The target is a phosphotyrosine protein phosphatase I domain-containing protein from Pseudanabaena.

Target sequence: MKNIMFVCKNRTYALMAEAWMRHYVGDAIAINSCGWEDNLSIQDVIQTMDEVGLHISKNDSQLLDNYQPNSFDAVVSLGSTGTRLPDDWMMRQFFDEWLLSPLQPSSINSYRQVRDEIKDRIEVMLMRLEIY

Starting nanobody, numbered sequentially rather than by an antibody scheme: QVQLVESGGGLVQAGGSLRLSCAASGFTLKFMDVHWYRQAPGKEREWVAAIDPGNNDTHYADSVKGRFTISRDNAKNTVYLQMNSLKPEDTAVYYCNVRFLLFPVILLEYWGQGTQVTVSS

Predicted complex (target, then binder):
């Protein structure tokens, strides 16, 4: 079974990426999101994703420590600065780091900007598929 | 829920035309390699045509070149197979297939249920 993990500090970027990825590729694979802290509200994520028709109904906390790194074929770390994950997370068959614009809790427009940056990253990645 | 649904099959006389549709739901077809396959009774499934993502370059099996045309309508999340000059040997169940590679390590593949095409002499 193929598994993808999107991870960031507060699961904010990661939830956006999970929603976009599922929108584009469907549910034939497990697409997950988590963080190592959950003290930031995800309400602005839900609102900004709703604006583009991607409704997030999950409200459960998902912490990185609750997962086994070996369960994942691809791991993407997201954030505005570089963050070192534990080595076993970075040693997955595929690991990448997406550096994105900062989320500002007082600015819904910062969430809209990041939402669209993540969309563009996923679309560019999908356009690079050359397997025929 | 991911679905590929073929439609447009039926009974047609030799020399006739049919247009098959493959409509996708639960994922976005624009970025995917889309293929048509067919399977006649008692035979192996054979590749018919493909359309590439992005640039929409098209590819055809020798047996259908010049008669079949594959196309994509991204606004409808749908791929078509226009089949002209049909022959009895085109009789088969036609399947839509989507393949794509994520993170150069995850190959995904979806299949439709198929639509019957019957070409009478």
């Amino acid at each position: 079974m193929k598994n993808i993990m999107f991870v960031c500090k507060n699961r904010t970027y990661a939830l956006m990426a999970e929603a976009w990825m599922r929108h584009y590729v469907g549910d034939a694979i497990a697409i997950n999101s988590c963080g190592w802290e959950d003290n930031l509200s995800i309400q602005d994520v839900i609102q900004t994703m709703d604006e583009v028709g991607l409704h997030i109904s999950k409200n459960d906390s998902q912490l990185l420590d609750n997962y086994q790194p070996n369960s994942f074929d691809a791991v993407v770390s997201l954030g505005s600065t570089g963050t070192r994950l534990p080595d076993d997370w970075m040693m997955r068959q595929f690991f990448d780091e997406w550096l994105l614009s900062p989320l500002q809790p007082s600015s819904i427009n910062s969430y809209r900007q990041v939402r669209d940056e993540i969309k563009d990253r996923i679309e560019v990645m999908l356009m690079r598929l050359e397997i025929y | 829920q991911v679905q590929l649904v073929e439609s447009g099959g039926g009974l047609v006389q030799a020399g006739g035309s049919l247009r098959l549709s493959c409509a996708a739901s639960g994922f976005t077809l624009k970025f995917m390699d889309v293929h048509w396959y067919r399977q006649a009774p008692g035979k192996e499934r054979e590749w018919v045509a493909a359309i590439d993502p992005g640039n929409n370059d098209t590819h055809y099996a020798d047996s259908v070149k010049g008669r079949f045309t594959i196309s994509r309508d991204n606004a409808k999340n749908t791929v078509y197979l226009q089949m002209n000059s049909l022959k009895p040997e085109d009789t088969a169940v036609y399947y839509c297939n989507v393949r794509f590679l994520l993170f150069p390590v995850i190959l995904l593949e979806y299949w439709g249920q198929g639509t019957q095409v019957t070409v009478s002499s």

All structures and binding effects described here came from computation, not experiment.

## Trial 1: T28F and F100L

T28F in CDR1 and F100L in CDR3 together strengthened predicted binding. Binder F28 gave up the threonine's hydrogen bond to the target H23 backbone, but lay against target H23 and Y24 and kept the main-chain bond to Y24. Binder L100 still touched target V25, though no longer L129. Binder Y110 also gained hydrogen bonds to the backbone of target D27 and A28, which may have helped. This design became the parent, the base for further changes.

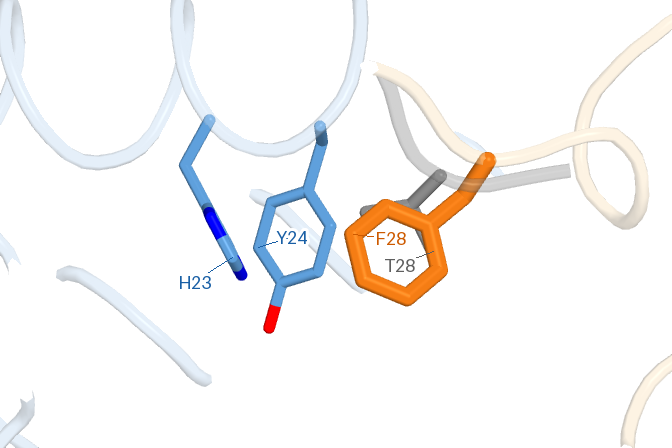
T28F beside target H23 and Y24, with the old side chain gray, the new one orange and target residues blue. Here and below, any dashes link polar atoms that lie close in one sampled model; some don't hold up in repeat predictions, and the text doesn't count them.

## Trial 2: F28V and L100F

F28V with L100F left predicted affinity about the same. Binder V28 made the same contacts as the phenylalanine, suggesting that a ring was unnecessary there. Binder F100 stayed against target V25, while binder Y110 lost its two new hydrogen bonds and binder F31 regained contact with target E123. The parent was kept.

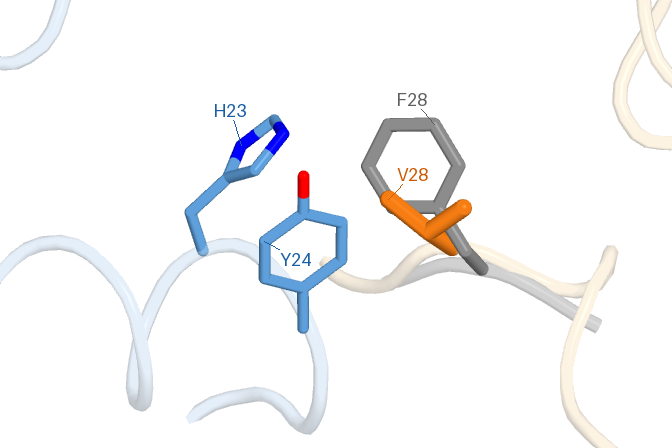
F28V beside target H23 and Y24.

## Trial 3: F27Y and L100F

With F27Y in CDR1 and L100F, predicted binding was much weaker. Binder Y27 still reached target V25, but the pose shifted, binder F100 only grazed that valine, and binder M32 and L108 lost it. Since L100F had been tolerated in trial 2, suspicion fell on the tyrosine, whose hydroxyl may sit poorly in this nonpolar cluster.

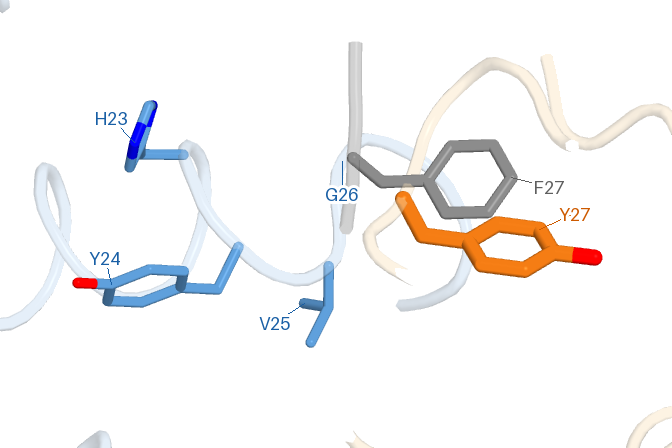
F27Y with target H23, Y24, V25 and G26.

## Trial 4: V105T, I106P and E109V

The CDR3 changes V105T, I106P and E109V lowered predicted affinity sharply. Binder V105 had rested on target Q93 and F94, and binder I106 on target K2, I4, I29 and D73. Their replacements merely brushed target K2, and binder V109 made no steady contact. The nanobody moved, pulling its F103 off target I4, M21 and V76. Lost hydrophobic surface and the proline's backbone constraint could both have contributed.

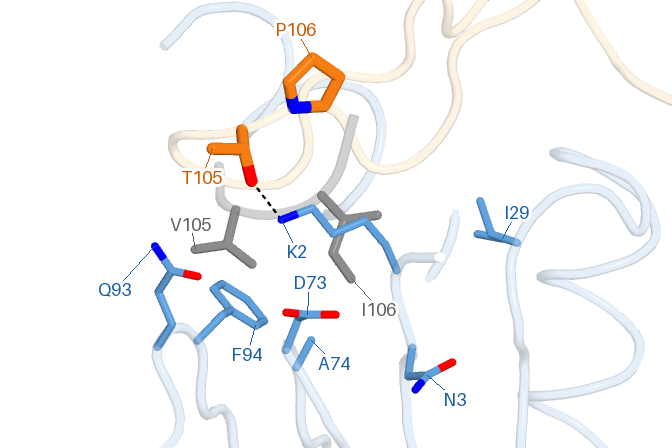
I106P and V105T with target K2, N3, I29, D73, A74, Q93 and F94.

## Trial 5: F28V and P104N

Pairing F28V with P104N in CDR3 was predicted to strengthen binding. Binder V28 preserved the contacts with target H23 and Y24, and neither residue at binder position 104 touched the target steadily. The gains lay elsewhere: binder F31 met target E123, binder L102 met target M21, and binder L108 met target A28. Removing the proline may have let the loop settle better, although that change was never tested alone. Both changes passed into the new parent.

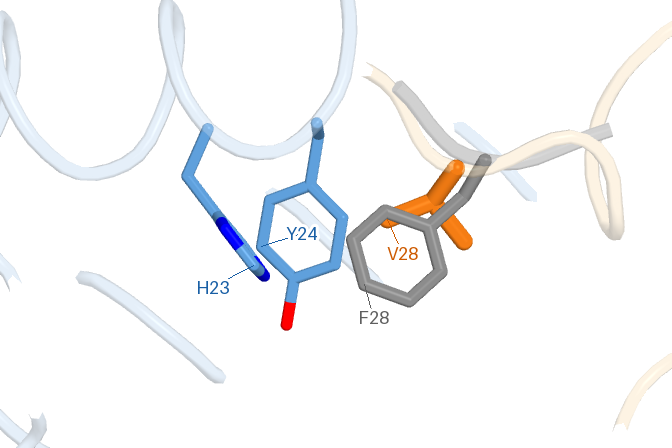
F28V next to target H23 and Y24.

## Trial 6: D33Q and L100W

D33Q in CDR1, combined with L100W, made predicted binding far weaker. Binder Q33 went from the aspartate's lack of contact to brushing target L129. Binder L100 had by now settled on target L126; the tryptophan added target M21 and M125 and a hydrogen bond to the L126 backbone. But the pose shifted, binder L102 and F103 lost target M21, and F103 also lost target I4. The large indole probably gained its contacts at its neighbours' expense.

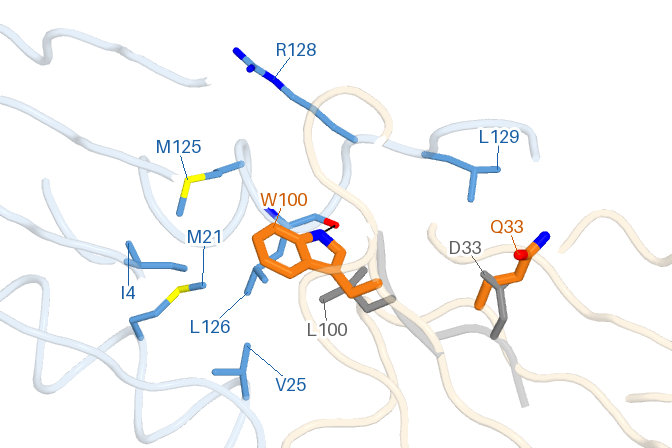
L100W and D33Q with target I4, M21, V25, M125, L126, R128 and L129.

## Trial 7: V105I and L108V

After V105I and L108V in CDR3, predicted affinity was essentially unchanged. Binder I105 traded target Q93 and F94 for K2 and D73, while the shorter binder V108 held target V25 and I29 but released A28. Binder L107 gained contacts as L102 and F103 lost some, so these conservative swaps seemed only to redistribute the packing. Neither was adopted here.

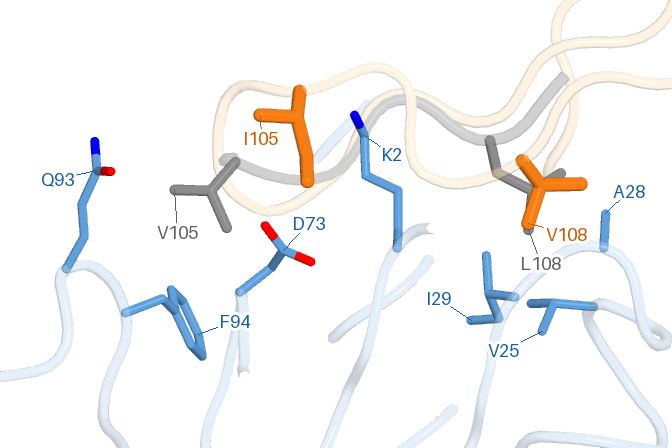
L108V and V105I with target K2, V25, A28, I29, D73, Q93 and F94.

## Trial 8: M32E and Y110L

M32E in CDR1 and Y110L in CDR3 were predicted to weaken binding greatly. Binder E32 formed a salt bridge with target R128 in place of the methionine's contact with target V25. Binder L110 made no steady contact, whereas the tyrosine had hydrogen-bonded to the backbone of target V25, D27 and A28. Binder I106 and L108 lost packing too. The salt bridge apparently could not repay these losses.

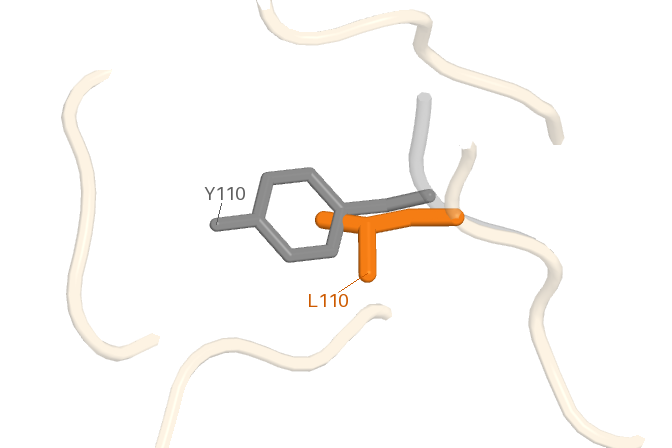
Y110L, with the old binder laid onto the new pose and no target residue close enough to draw.

## Trial 9: F27Y and L102F

For F27Y with L102F in CDR3, predicted binding was much weaker, and no reliable pose emerged. In the parent, binder F27 lay on target V25 and binder L102 against target I4, M21 and M125. A ring might have crowded the latter site, but F27Y had already accompanied a large loss, so the cause stayed uncertain.

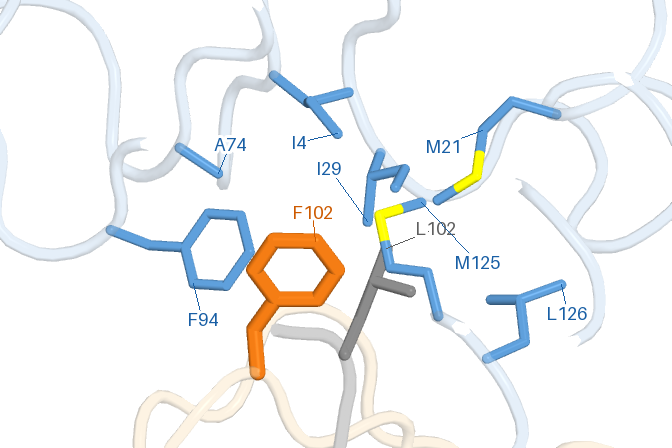
L102F with target I4, M21, I29, A74, F94, M125 and L126.

## Trial 10: M32L, L101F and Y110E

Predicted affinity under M32L, L101F and Y110E was far lower. The complex could not be modelled with confidence, leaving only the old contacts as a guide. Binder M32 had covered target V25, and binder L101 had scarcely reached target R128. Losing binder Y110 and its hydrogen bonds was a plausible cause, particularly with a glutamate introduced near target D27.

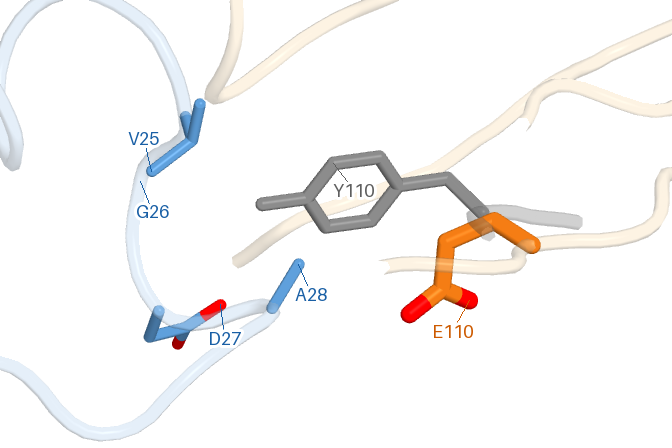
Y110E with target V25, G26, D27 and A28.

## Trial 11: L29I and F103G

L29I in CDR1 together with F103G in CDR3 weakened predicted binding severely. Binder position 29 had no steady contact before or after. Binder F103, however, had occupied a hydrophobic patch formed by target I4, M21, A74, V76, F94 and M125. Glycine only grazed target F94, and the pose shifted, as one would expect if the ring had anchored the loop.

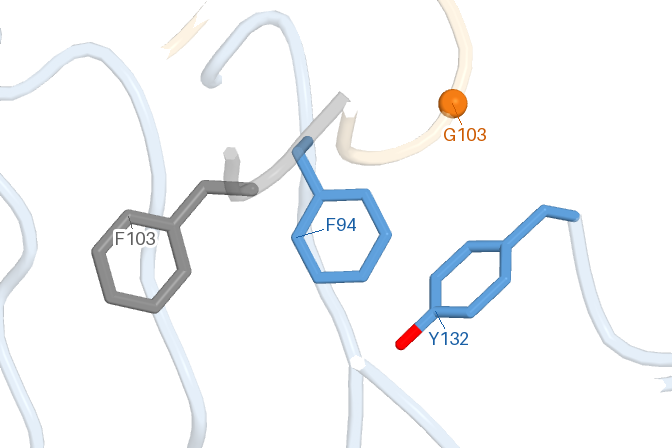
F103G with target F94 and Y132, the old binder laid onto the new pose.

## Trial 12: L100F, L108F and Y110R

Combining L100F, L108F and Y110R in CDR3 gave much weaker predicted binding and no trustworthy pose. The binder leucines had fitted against the target, L100 on L126 and L108 on V25, A28 and I29. Bulkier rings may have overfilled that space, and arginine may not have reproduced the backbone bonds of binder Y110.

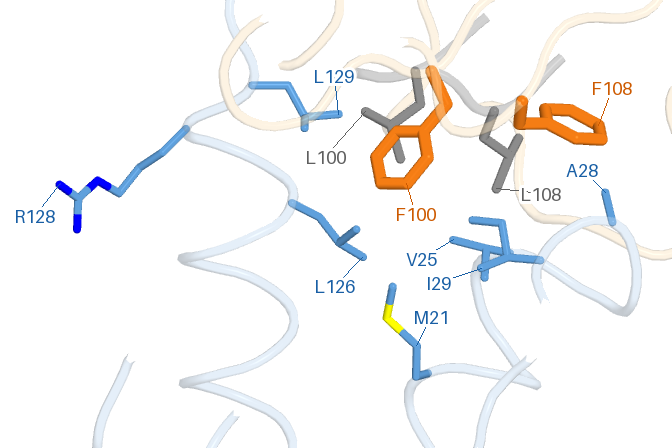
L100F and L108F with target M21, V25, A28, I29, L126, R128 and L129.

## Trial 13: P53I, R99N and L108V

With P53I in CDR2, plus R99N and L108V in CDR3, predicted affinity was higher. Binder I53 reached target L129, a nonpolar partner the proline had not engaged. Binder position 99 stayed out of steady contact, and binder V108 again kept target V25 and I29 without A28. A few contacts disappeared, including binder F103 with target M21. The new isoleucine contact was the most visible explanation, but its share could not be separated. All three changes entered the parent.

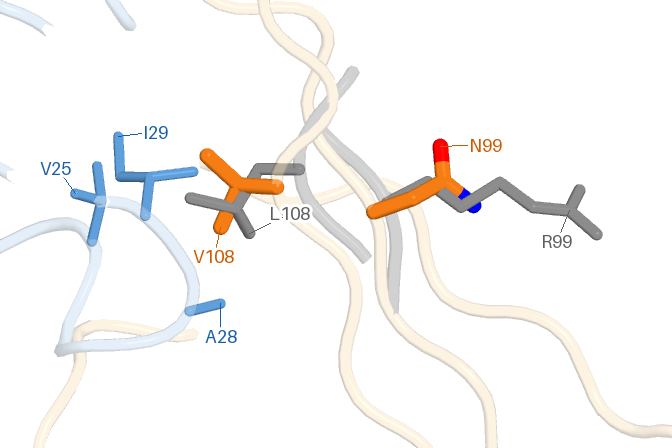
L108V and R99N with target V25, A28 and I29.

## Trial 14: G26L and V28L

The CDR1 pair G26L and V28L lowered predicted affinity. Binder L26, like the glycine, only skimmed target R22, H23 and G26. Binder L28 kept target Y24 but lost H23, and binder V2 left target D27. Size alone seemed an unlikely cause at position 28, which had accepted phenylalanine; replacing the glycine may instead have strained the loop.

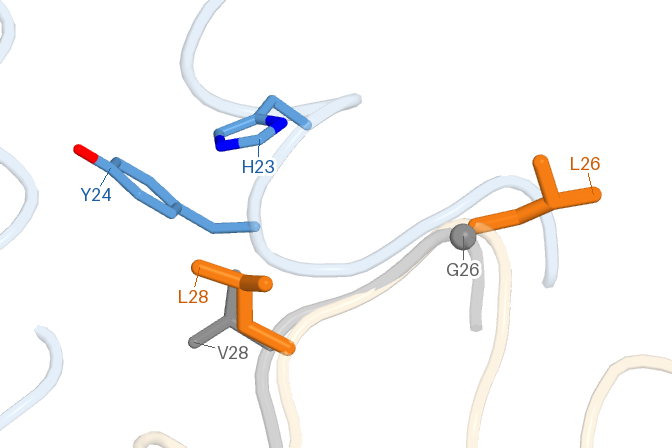
V28L and G26L beside target H23 and Y24.

## Trial 15: F31Y, F103L and E109Y

F31Y in CDR1, with F103L and E109Y, was predicted to weaken binding. Binder Y31 retained the packing on target Y24, E123, L126 and M127 and added a hydrogen bond to E123. Binder position 109 remained marginal. Binder L103 held target F94 and M125 but fell short of I4, A74 and V76, so underfilling this patch probably outweighed the new bond.

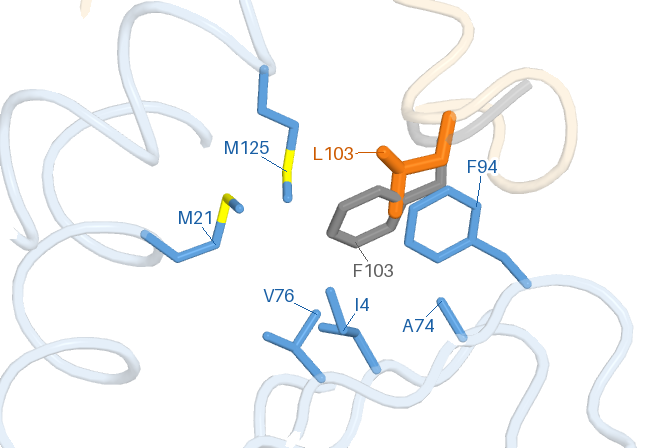
F103L with target I4, M21, A74, V76, F94 and M125.

## Trial 16: F27L, F31R and L107W

F27L, F31R and L107W produced far weaker predicted binding, with no dependable pose. Binder L107 had been peripheral, but the two CDR1 rings had covered the target, F27 on V25 and F31 on Y24, E123, L126 and M127. Despite the nearby glutamate, arginine was probably a poor match for that mostly nonpolar surface.

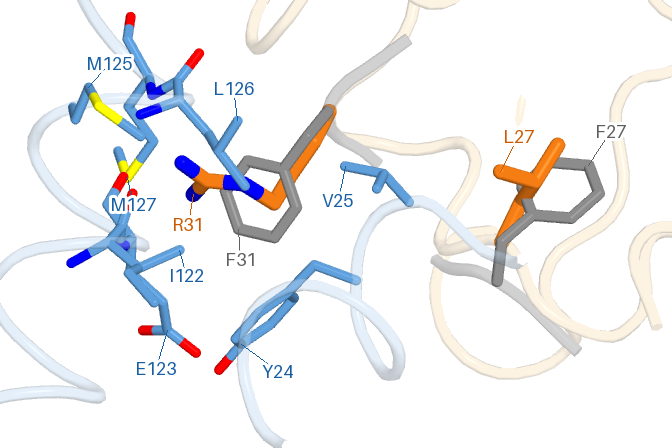
F31R and F27L with target Y24, V25, I122, E123, M125, L126 and M127, the variant laid onto the earlier design's pose.

## Trial 17: F27N, V28M and L101V

Following F27N, V28M and L101V, predicted affinity was much lower. Binder N27 lost target V25, binder M28 lost target H23 and the main-chain bond to Y24, and binder V101 gave up a faint contact with target L129. The pose shifted and binder M32 also left target V25, suggesting again that F27 helped seat CDR1.

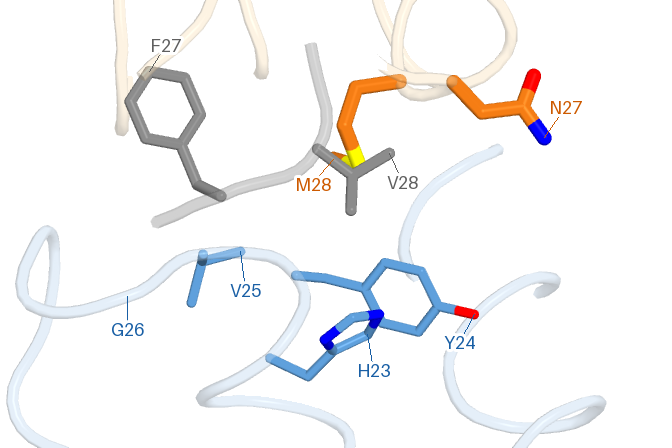
V28M and F27N with target H23, Y24, V25 and G26.

## The resulting design

The best design was that of trial 13, carrying T28V, P53I, R99N, F100L, P104N and L108V. Its predicted binding was much stronger than that of the starting nanobody, and its interface was modelled with confidence.

Final sequence: QVQLVESGGGLVQAGGSLRLSCAASGFVLKFMDVHWYRQAPGKEREWVAAIDIGNNDTHYADSVKGRFTISRDNAKNTVYLQMNSLKPEDTAVYYCNVNLLLFNVILVEYWGQGTQVTVSS

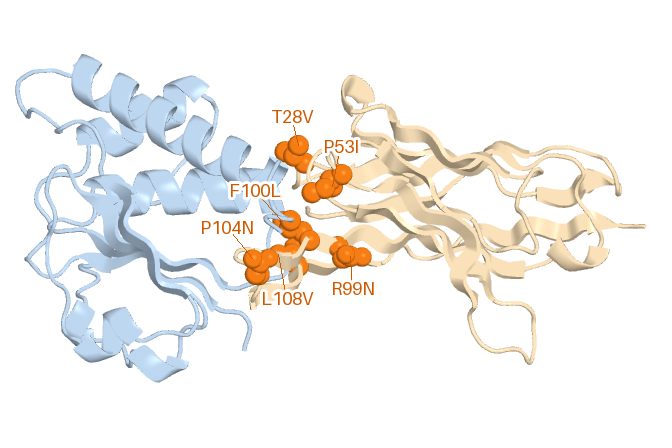
The final complex, with the target pale blue, the binder pale orange and side chains that differ from the start as orange spheres.

## What this target wants

The predictions favor a largely hydrophobic interface. In CDR3, they favor phenylalanine at binder position 103 to fill the patch around target I4, V76 and F94, supported by aliphatic side chains at binder positions 100, 102, 105, 106 and 108. They also favor binder Y110, which hydrogen-bonds to the backbone of target V25, D27 and A28.

In CDR1, the preferred arrangement has binder F27 and M32 on target V25, binder F31 between target Y24 and L126, and valine or phenylalanine at binder position 28, preserving the main-chain bond to target Y24. In CDR2, binder I53 offers a further contact with target L129.

On this evidence, always from combined changes, a binder should avoid replacing F27 or Y110, shrinking F103, putting charge at 31 or 32, proline at 106 or tryptophan at 100. A new hydrogen bond or salt bridge did not rescue predicted binding when the core packing was lost.